The target was YceD, the large ribosomal RNA subunit accumulation protein, from a gammaproteobacterium, although the sequence used may cover only one domain. Its binding site combined an acidic helix carrying exposed hydrophobic side chains with a nearby strand and loops.

The target sequence: MSENFPDQISPINFARNGKSIQQTLAIREFERACSMLANESGNLTVKLLFTLDESNLPILCGSVEATLQLNCQRCMEPMDITIESPFNMALIVKEAEEETLPEEYEALLVDEKTFSLRDFIEDELILAIPVIANHAADQCGATQFLQDATELPSKERENPFQVLEQLKK

The starting design, a 66-residue minibinder: QKKFYAIKEKIYKLFKYAIYLFFLIIYKKRKDNFSDNEEIRYKALERRIRKRMDKLAEELKKILKQ

Predicted structure:
């Protein structure tokens, strides 16, 4: 576990102090995200800037980038996937503040006393993980296996499409 | 066509977000006690997912207009 990556923070105070974080973390540190992956190998790079904009609005901008392994849905072998989740968020403490935000920001509702940065990062990571992952057709062992199976040396006797046409009426 | 792939991508993202929103709502209903910080985090996450879905839906409507 990375001891120098903060967890419980005061996000609006971080913004007032202009805190910047750029760090690579092991994916195994994020247990909820790991349950969606083929294994715990991999890293994510977190780039965060807590600051004030020109109007003294506290913001958090940055990105989560990761190379993960997911199981290919065709061959069930692990495959590498690269994800990137950029964000540009205004830190708000009251829901009503969202209605007045510039269009460039997403709202992030926070409690200054009880904000977990690790939970926030993990939530963004989970939202970026695709639901379905497949190798490219030319890089999947199942595609090669299926092609070989369908090209068995057998006599072509009937076109299945022609059989279906006969059943129409 | 470039328009068809943009539509597919947005529909896929909407479906993904809908799945995650569904699981979040079910999880919130099954859990009896939230600490104050858990409640705020789940509320913020639900609002974020819904807002991203709304934005995708609006972009999709613009693409589909005649």
């Amino acid at each position: 576990m990375s001891e120098n990556f903060p967890d419980q923070i005061s996000p609006i105070n971080f913004a007032r102090n202009g805190k910047s974080i750029q760090q690579t973390l092991a994916i195994r540190e994020f247990e909820r995200a790991c349950s969606m992956l083929a294994n715990e190998s991999g890293n994510l790079t977190v780039k965060l800037l807590f600051t004030l904009d020109e109007s003294n609005l506290p913001i958090l901008c940055g990105s989560v980038e990761a190379t993960l392994q997911l199981n290919c849905q065709r061959c069930m072998e692990p495959m590498d996937i690269t994800i990137e989740s950029p964000f540009n968020m205004a830190l708000i403490v009251k829901e009503a503040e969202e209605e007045t935000l510039p269009e460039e920001y997403e709202a992030l509702l926070v409690d200054e006393k009880t904000f977990s940065l690790r939970d926030f990062i993990e939530d963004e990571l989970i939202l970026a993980i695709p639901v379905i992952a497949n190798h490219a057709a030319d890089q999947c062992g199942a595609t090669q296996f299926l092609q070989d199976a369908t090209e068995l040396p057998s006599k072509e006797r009937e076109n299945p499409f022609q059989v279906l046409e006969q059943l129409k009426k | 066509q470039k328009k068809f792939y943009a539509i597919k991508e947005k529909i896929y993202k909407l479906f993904k977000y809908a799945i995650y929103l569904f699981f979040l709502i079910i999880y919130k209903k099954r859990k009896d006690n939230f600490s104050d910080n858990e409640e705020i985090r789940y509320k913020a996450l639900e609002r974020r997912i819904r807002k991203r879905m709304d934005k995708l839906a609006e972009e999709l409507k613009k693409i589909l207009k005649q």

The binder's first helix lay against target residues L127 to V131. Its second ran past the target's L109 and faced the acidic E95, E98, E106, D119, D123 and E124. Every structure and binding outcome here was computed, and none was measured.

## Variant 1: Y17R

The Y17R variant was predicted to lose a great deal of binding strength against the starting design. Y17, on the first helix, had packed against target L127, and with arginine there the binder could not be placed reliably. A charged, flexible side chain was probably a poor substitute for a ring covering an exposed leucine.

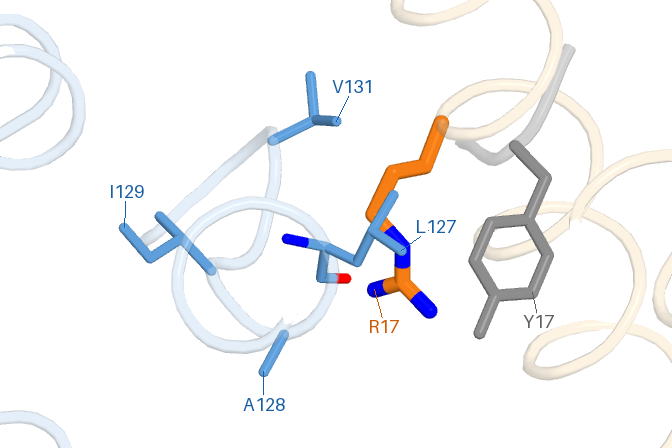
Y17R laid onto the earlier pose near target L127 and V131, with the old side chain in gray, the new one in orange and target residues in blue. Dashes in these pictures mark polar contacts in a single prediction; the text counts only contacts that most of the models share.

## Variant 2: K16M and R41F

The binder carrying K16M and R41F fell far short of the starting design in predicted binding. K16 had hydrogen-bonded to the backbone of target L127 and touched V131. R41, on the second helix, had formed salt bridges with target D119 and D123. Neither replacement side chain could make such polar contacts, which may explain why no dependable pose emerged, but their effects could not be separated.

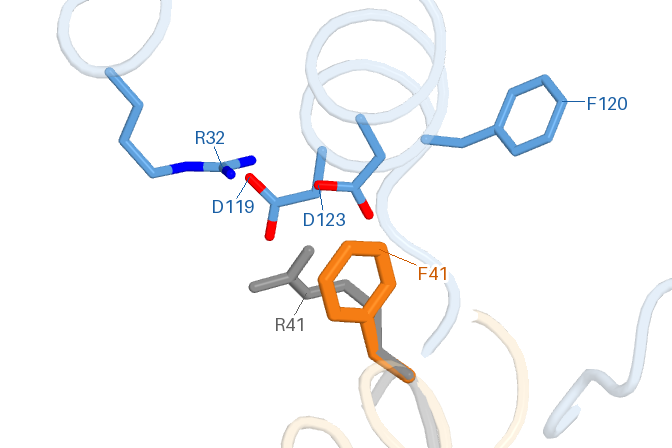
R41F laid onto the earlier pose beside target R32, D119, F120 and D123.

## Variant 3: Y20R and L45M

The computed verdict on Y20R with L45M was a loss. Y20 had rested on target M36 and L127 and hydrogen-bonded to the I129 backbone. Arginine added a bond to the I126 backbone but gave up M36, while M45 reached target L127 as well as D123. Binder K43 and A44 both left target L109, so the lost packing may have outweighed the new contacts.

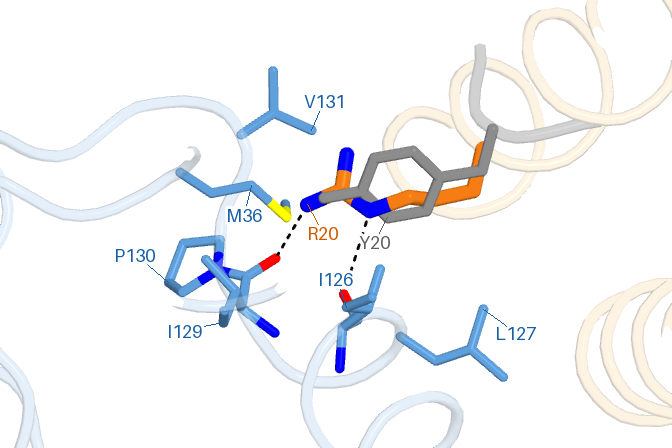
Y20R among target M36, I126, L127 and I129.

## Variant 4: A44S

A44S made the binder stickier in the prediction. Alanine, on the second helix, had simply packed against target L109. Serine kept that contact and added a hydrogen bond to the L109 backbone, while binder R48 picked up target L108. The likely benefit was a hydroxyl small enough to fit and placed to meet an exposed backbone group. This became the best design so far, and A44S was carried forward.

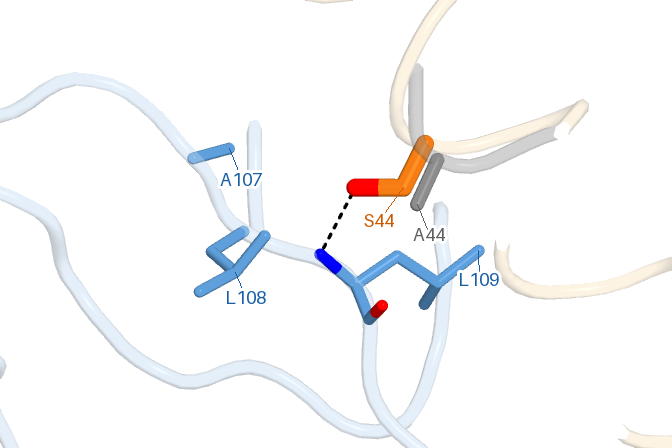
A44S beside target A107, L108 and L109.

## Variant 5: L24F and L45Y

Once L24F and L45Y were made, the modelled interaction was weaker than in the best design so far. L24 had only grazed target L167, and phenylalanine found no lasting partner. Y45 touched target L127 as well as D123, so a lack of contacts was not the obvious problem. Either ring may have been too bulky for its place.

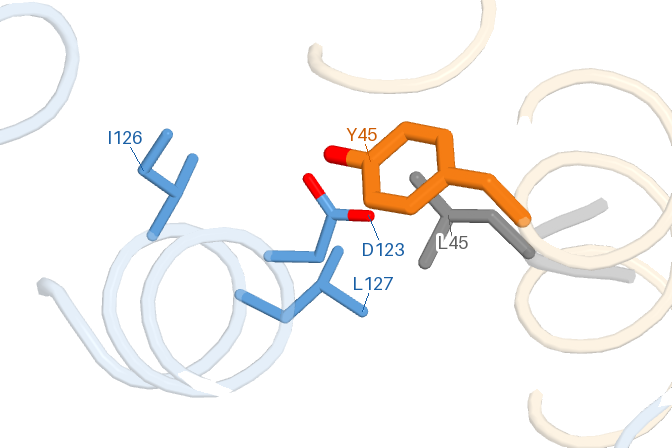
L45Y near target D123, I126 and L127.

## Variant 6: Y20F

The Y20F variant's predicted affinity was essentially maintained. In the best design so far, Y20 packed on target I126, L127 and V163. Phenylalanine kept the first two and traded V163 for M36, suggesting that the ring did the useful work and the hydroxyl was dispensable. The mutation was not kept here.

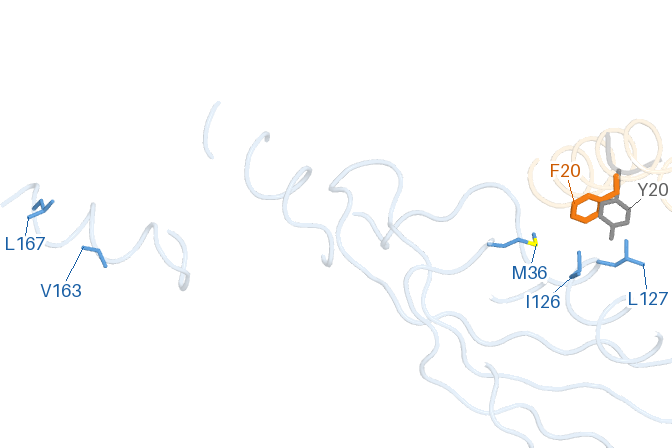
Y20F near target M36, I126, L127 and V163.

## Variant 7: S44T and R48N

With S44T and R48N, the predicted interaction lost strength. Threonine dropped serine's hydrogen bond to target L109 and touched L108 instead. R48 had packed on target M89 and L108 and formed a salt bridge with E124, whereas the shorter, neutral asparagine met E106 and the A107 backbone. Two polar anchors disappeared together, and either could have accounted for the decline.

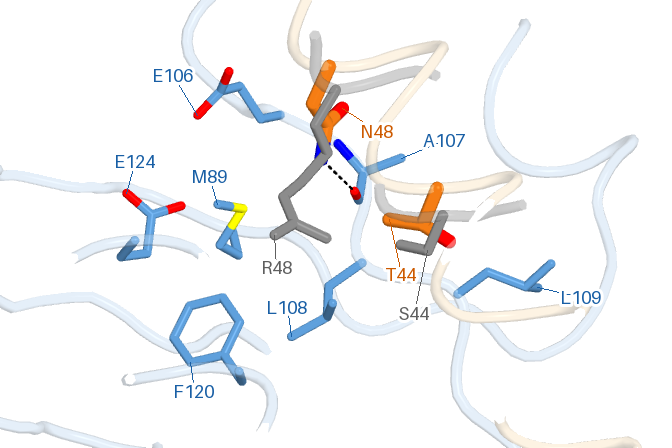
S44T and R48N near target M89, E106, A107, L108, L109 and E124.

## Variant 8: I19Y and F23W

The binder with I19Y and F23W roughly matched the best design so far in computed binding. I19 had no consistent partner, but tyrosine reached target V131. Meanwhile, tryptophan lost the contact F23 had made with target L164, and the binder shifted. The gain and loss may have cancelled, and neither mutation was retained.

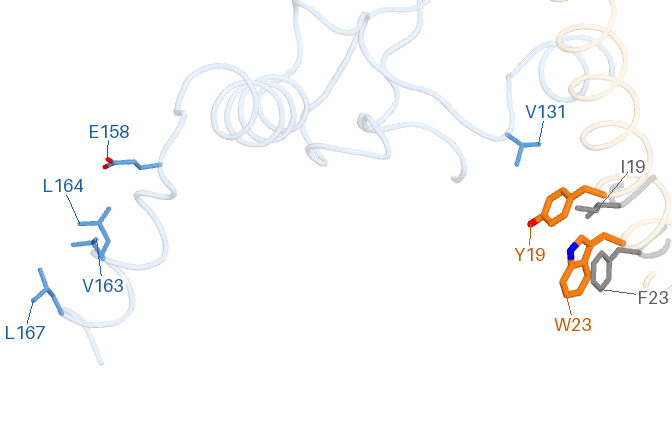
I19Y and F23W with target V131, V163, L164 and L167.

## Variant 9: R52N

The prediction for R52N was a loss of binding. R52, on the second helix, had formed salt bridges with both E106 and E124 of the target, while asparagine only brushed E106. The binder moved, and its R48 and K51 found new salt bridges with target E106 and E98, apparently without compensating. This acidic pair seemed to need arginine's reach and charge.

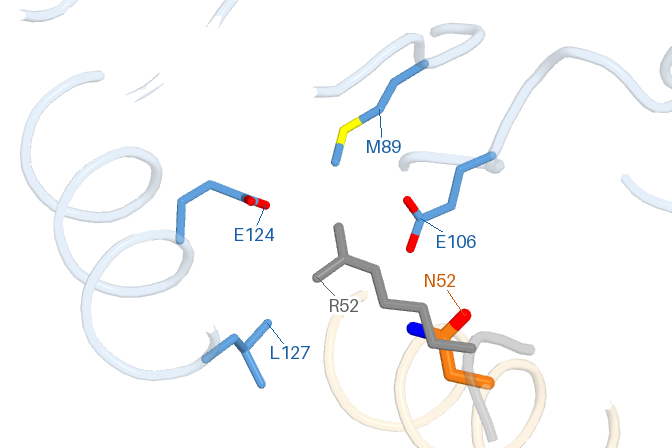
R52N near target E106 and E124.

## Variant 10: L45H

L45H left the binder less sticky in the model. Leucine had packed on target D123, and histidine touched L127 too, but the pose shifted and binder R48 lost target L108. Like methionine and tyrosine before it, histidine reached further without improving the design, this time with no second mutation involved. Leucine's compact shape may have let the helix seat better.

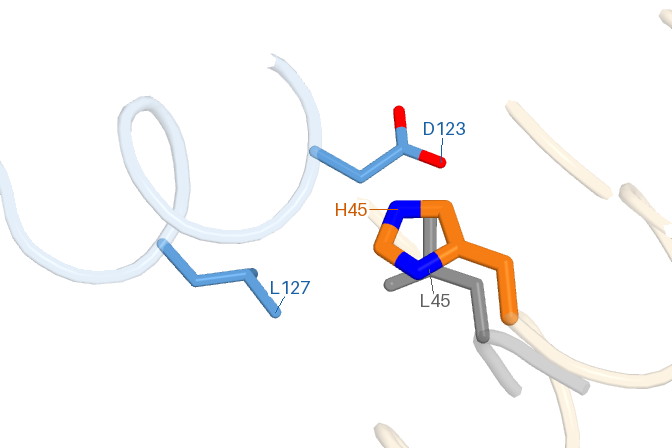
L45H beside target D123 and L127.

## Variant 11: Y12I

After Y12I, the predicted interaction was about as strong as before. Y12 had hydrogen-bonded to the target's V131 backbone at the start, but in the best design so far it only skimmed E156. Isoleucine made no persistent contact, so there was probably little to lose. Tyrosine stayed.

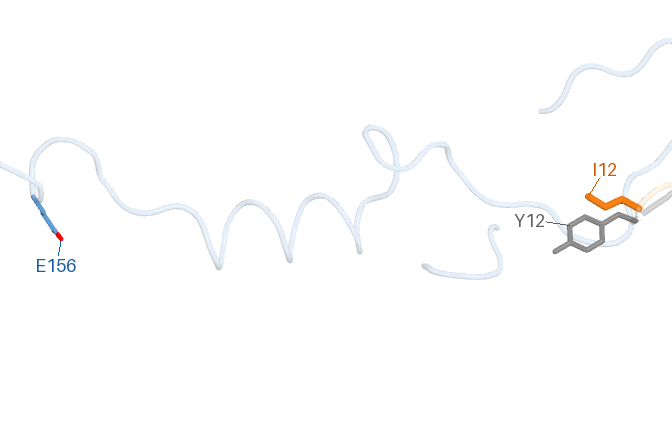
Y12I near target E156.

## Variant 12: Y20F and F23E

The predicted affinity of the Y20F and F23E variant increased. F20 held on to target I126 and L127, while E23 gave up phenylalanine's contact with target L164 and found no replacement. The binder shifted, and K16 moved its backbone hydrogen bond from target L127 to I126 while packing on L127.

Because Y20F alone had been neutral, the gain pointed to F23E, alone or in combination. Glutamate may have acted indirectly through the pose, though the contacts did not establish this. Both mutations entered the best design so far.

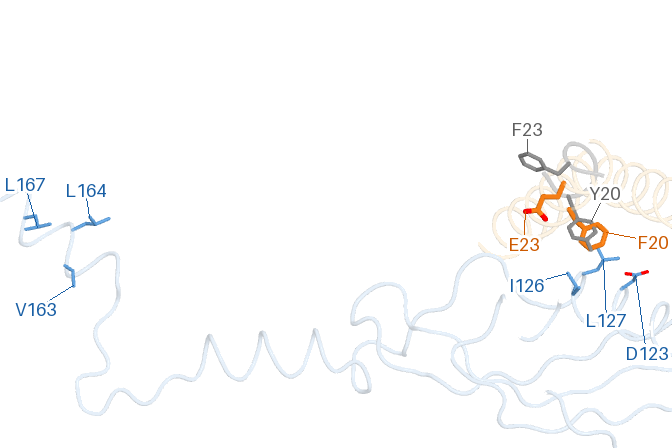
Y20F and F23E with target I126, L127, V163 and L164.

## Variant 13: Y27E and R41Y

With Y27E and R41Y, the modelled interaction gained strength. Position 27 had no stable target contact before or after. R41 had formed a salt bridge with target D123 but also sat near the target's positively charged R32. Tyrosine packed on D123 and hydrogen-bonded to it, plausibly keeping a polar link while removing the repulsion.

The phenylalanine tried earlier had lacked this hydroxyl, but neither ring was tested alone, and Y27E may have contributed. Both mutations were carried forward.

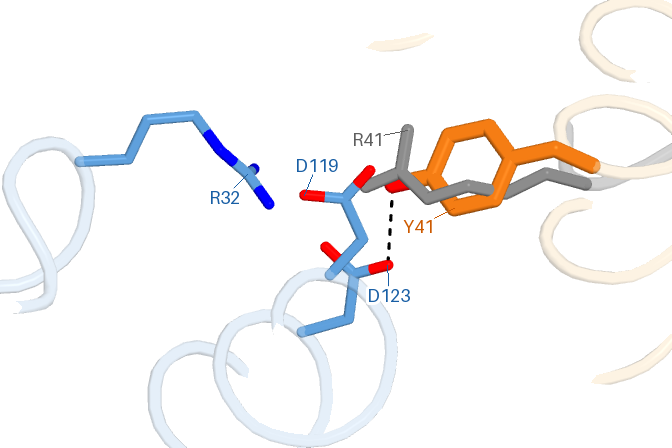
R41Y beside target R32, D119 and D123.

## Variant 14: K16D and R47M

The binder carrying K16D and R47M was predicted to bind about as well as the best design so far. K16 had packed on target I126 and L127 and bonded to the I126 and I129 backbones. Aspartate instead lay against P130 and V131, bonding to the V131 backbone. M47 lost arginine's salt bridges with target E95 and E98 but packed on both and on L109. These substitute contacts may have balanced the losses, and neither mutation was adopted.

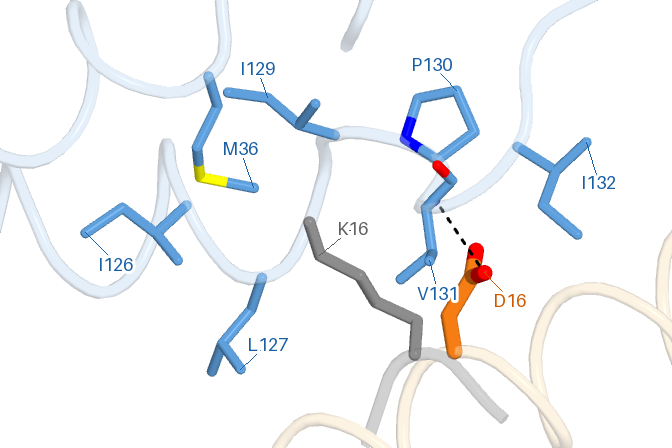
K16D near target I126, L127, I129, P130 and V131.

## Variant 15: L24A and N37S

The computed result for L24A with N37S was a large loss. Position 24 had no regular hold on the target as leucine or alanine, and position 37 swapped target T114 for D111. The binder shifted, with Y41 leaving target D123 for F115 and F120, K43 leaving L109, and R48 leaving F120. Such widespread change hinted that one mutation had disturbed how the helices sat.

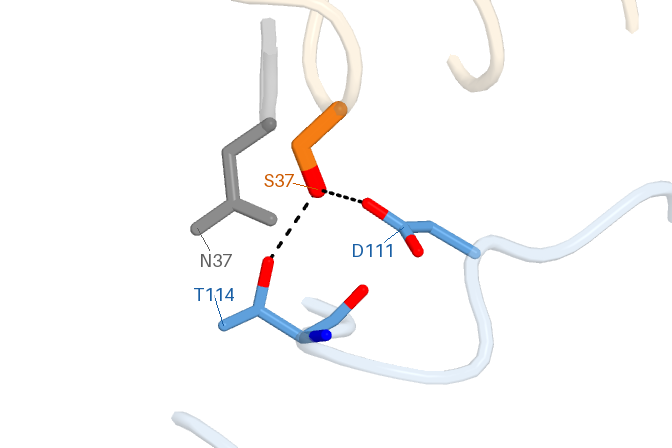
N37S near target D111 and T114.

## Variant 16: K16D and L24A

K16D with L24A made the binder far less sticky in the prediction. Position 24 again stayed clear of the target, and this time D16 lost touch too. In the shifted pose, binder K13 took over target I126 and L127, F20 lost both, and I49 lost L127.

K16D had been tolerated alongside R47M, whereas both variants containing L24A fell sharply. L24 may therefore have supported the binder's own structure, although L24A was never tested alone.

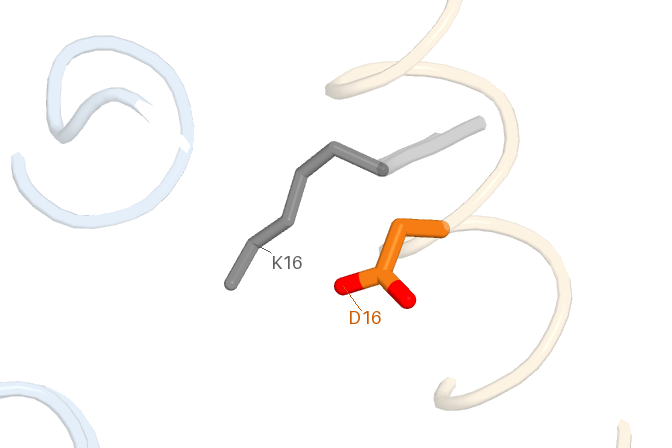
K16D with the old binder laid onto the new pose, where no target residue is close enough to be drawn.

## What this target wants

The best design overall was variant 13, carrying Y20F, F23E, Y27E, R41Y and A44S. It had a confidently modelled interface and was predicted to bind far better than the starting design.

Its sequence: QKKFYAIKEKIYKLFKYAIFLFELIIEKKRKDNFSDNEEIYYKSLERRIRKRMDKLAEELKKILKQ

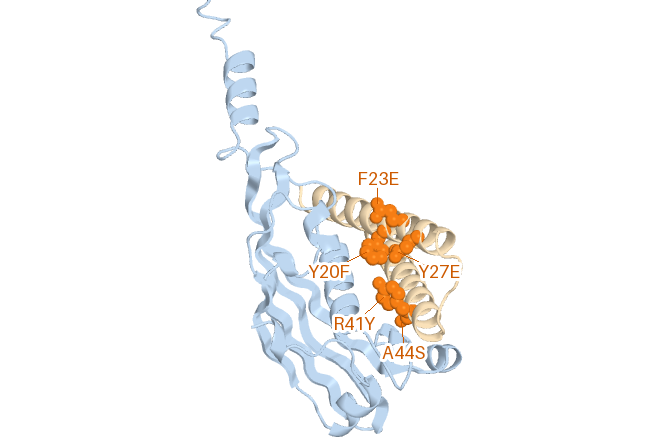
The final complex, with the target in pale blue, the binder in pale orange and the side chains that differ from the start as orange spheres.

The predictions favored hydrophobic cover for the target's I126 and L127, supplied by aromatic rings at binder positions 17 and 20, with I49 alongside. At target L109, they favored packing from binder I40 and a small hydrogen-bonding serine at 44. The acidic E106 and E124 were best met by long, positive side chains, clearly at binder position 52 and probably at 48. At 41, a neutral hydrogen-bonding tyrosine appeared to suit target D123 and the nearby R32.

The best design also carried glutamates at 23 and 27, neither in steady contact with the target, while positions 12, 16 and 47 tolerated change in some settings. The predictions argued against arginine at 17, asparagine at 52 and replacing leucine at 45, and more tentatively against arginine at 20. They also favored keeping L24, even though it hardly met the target.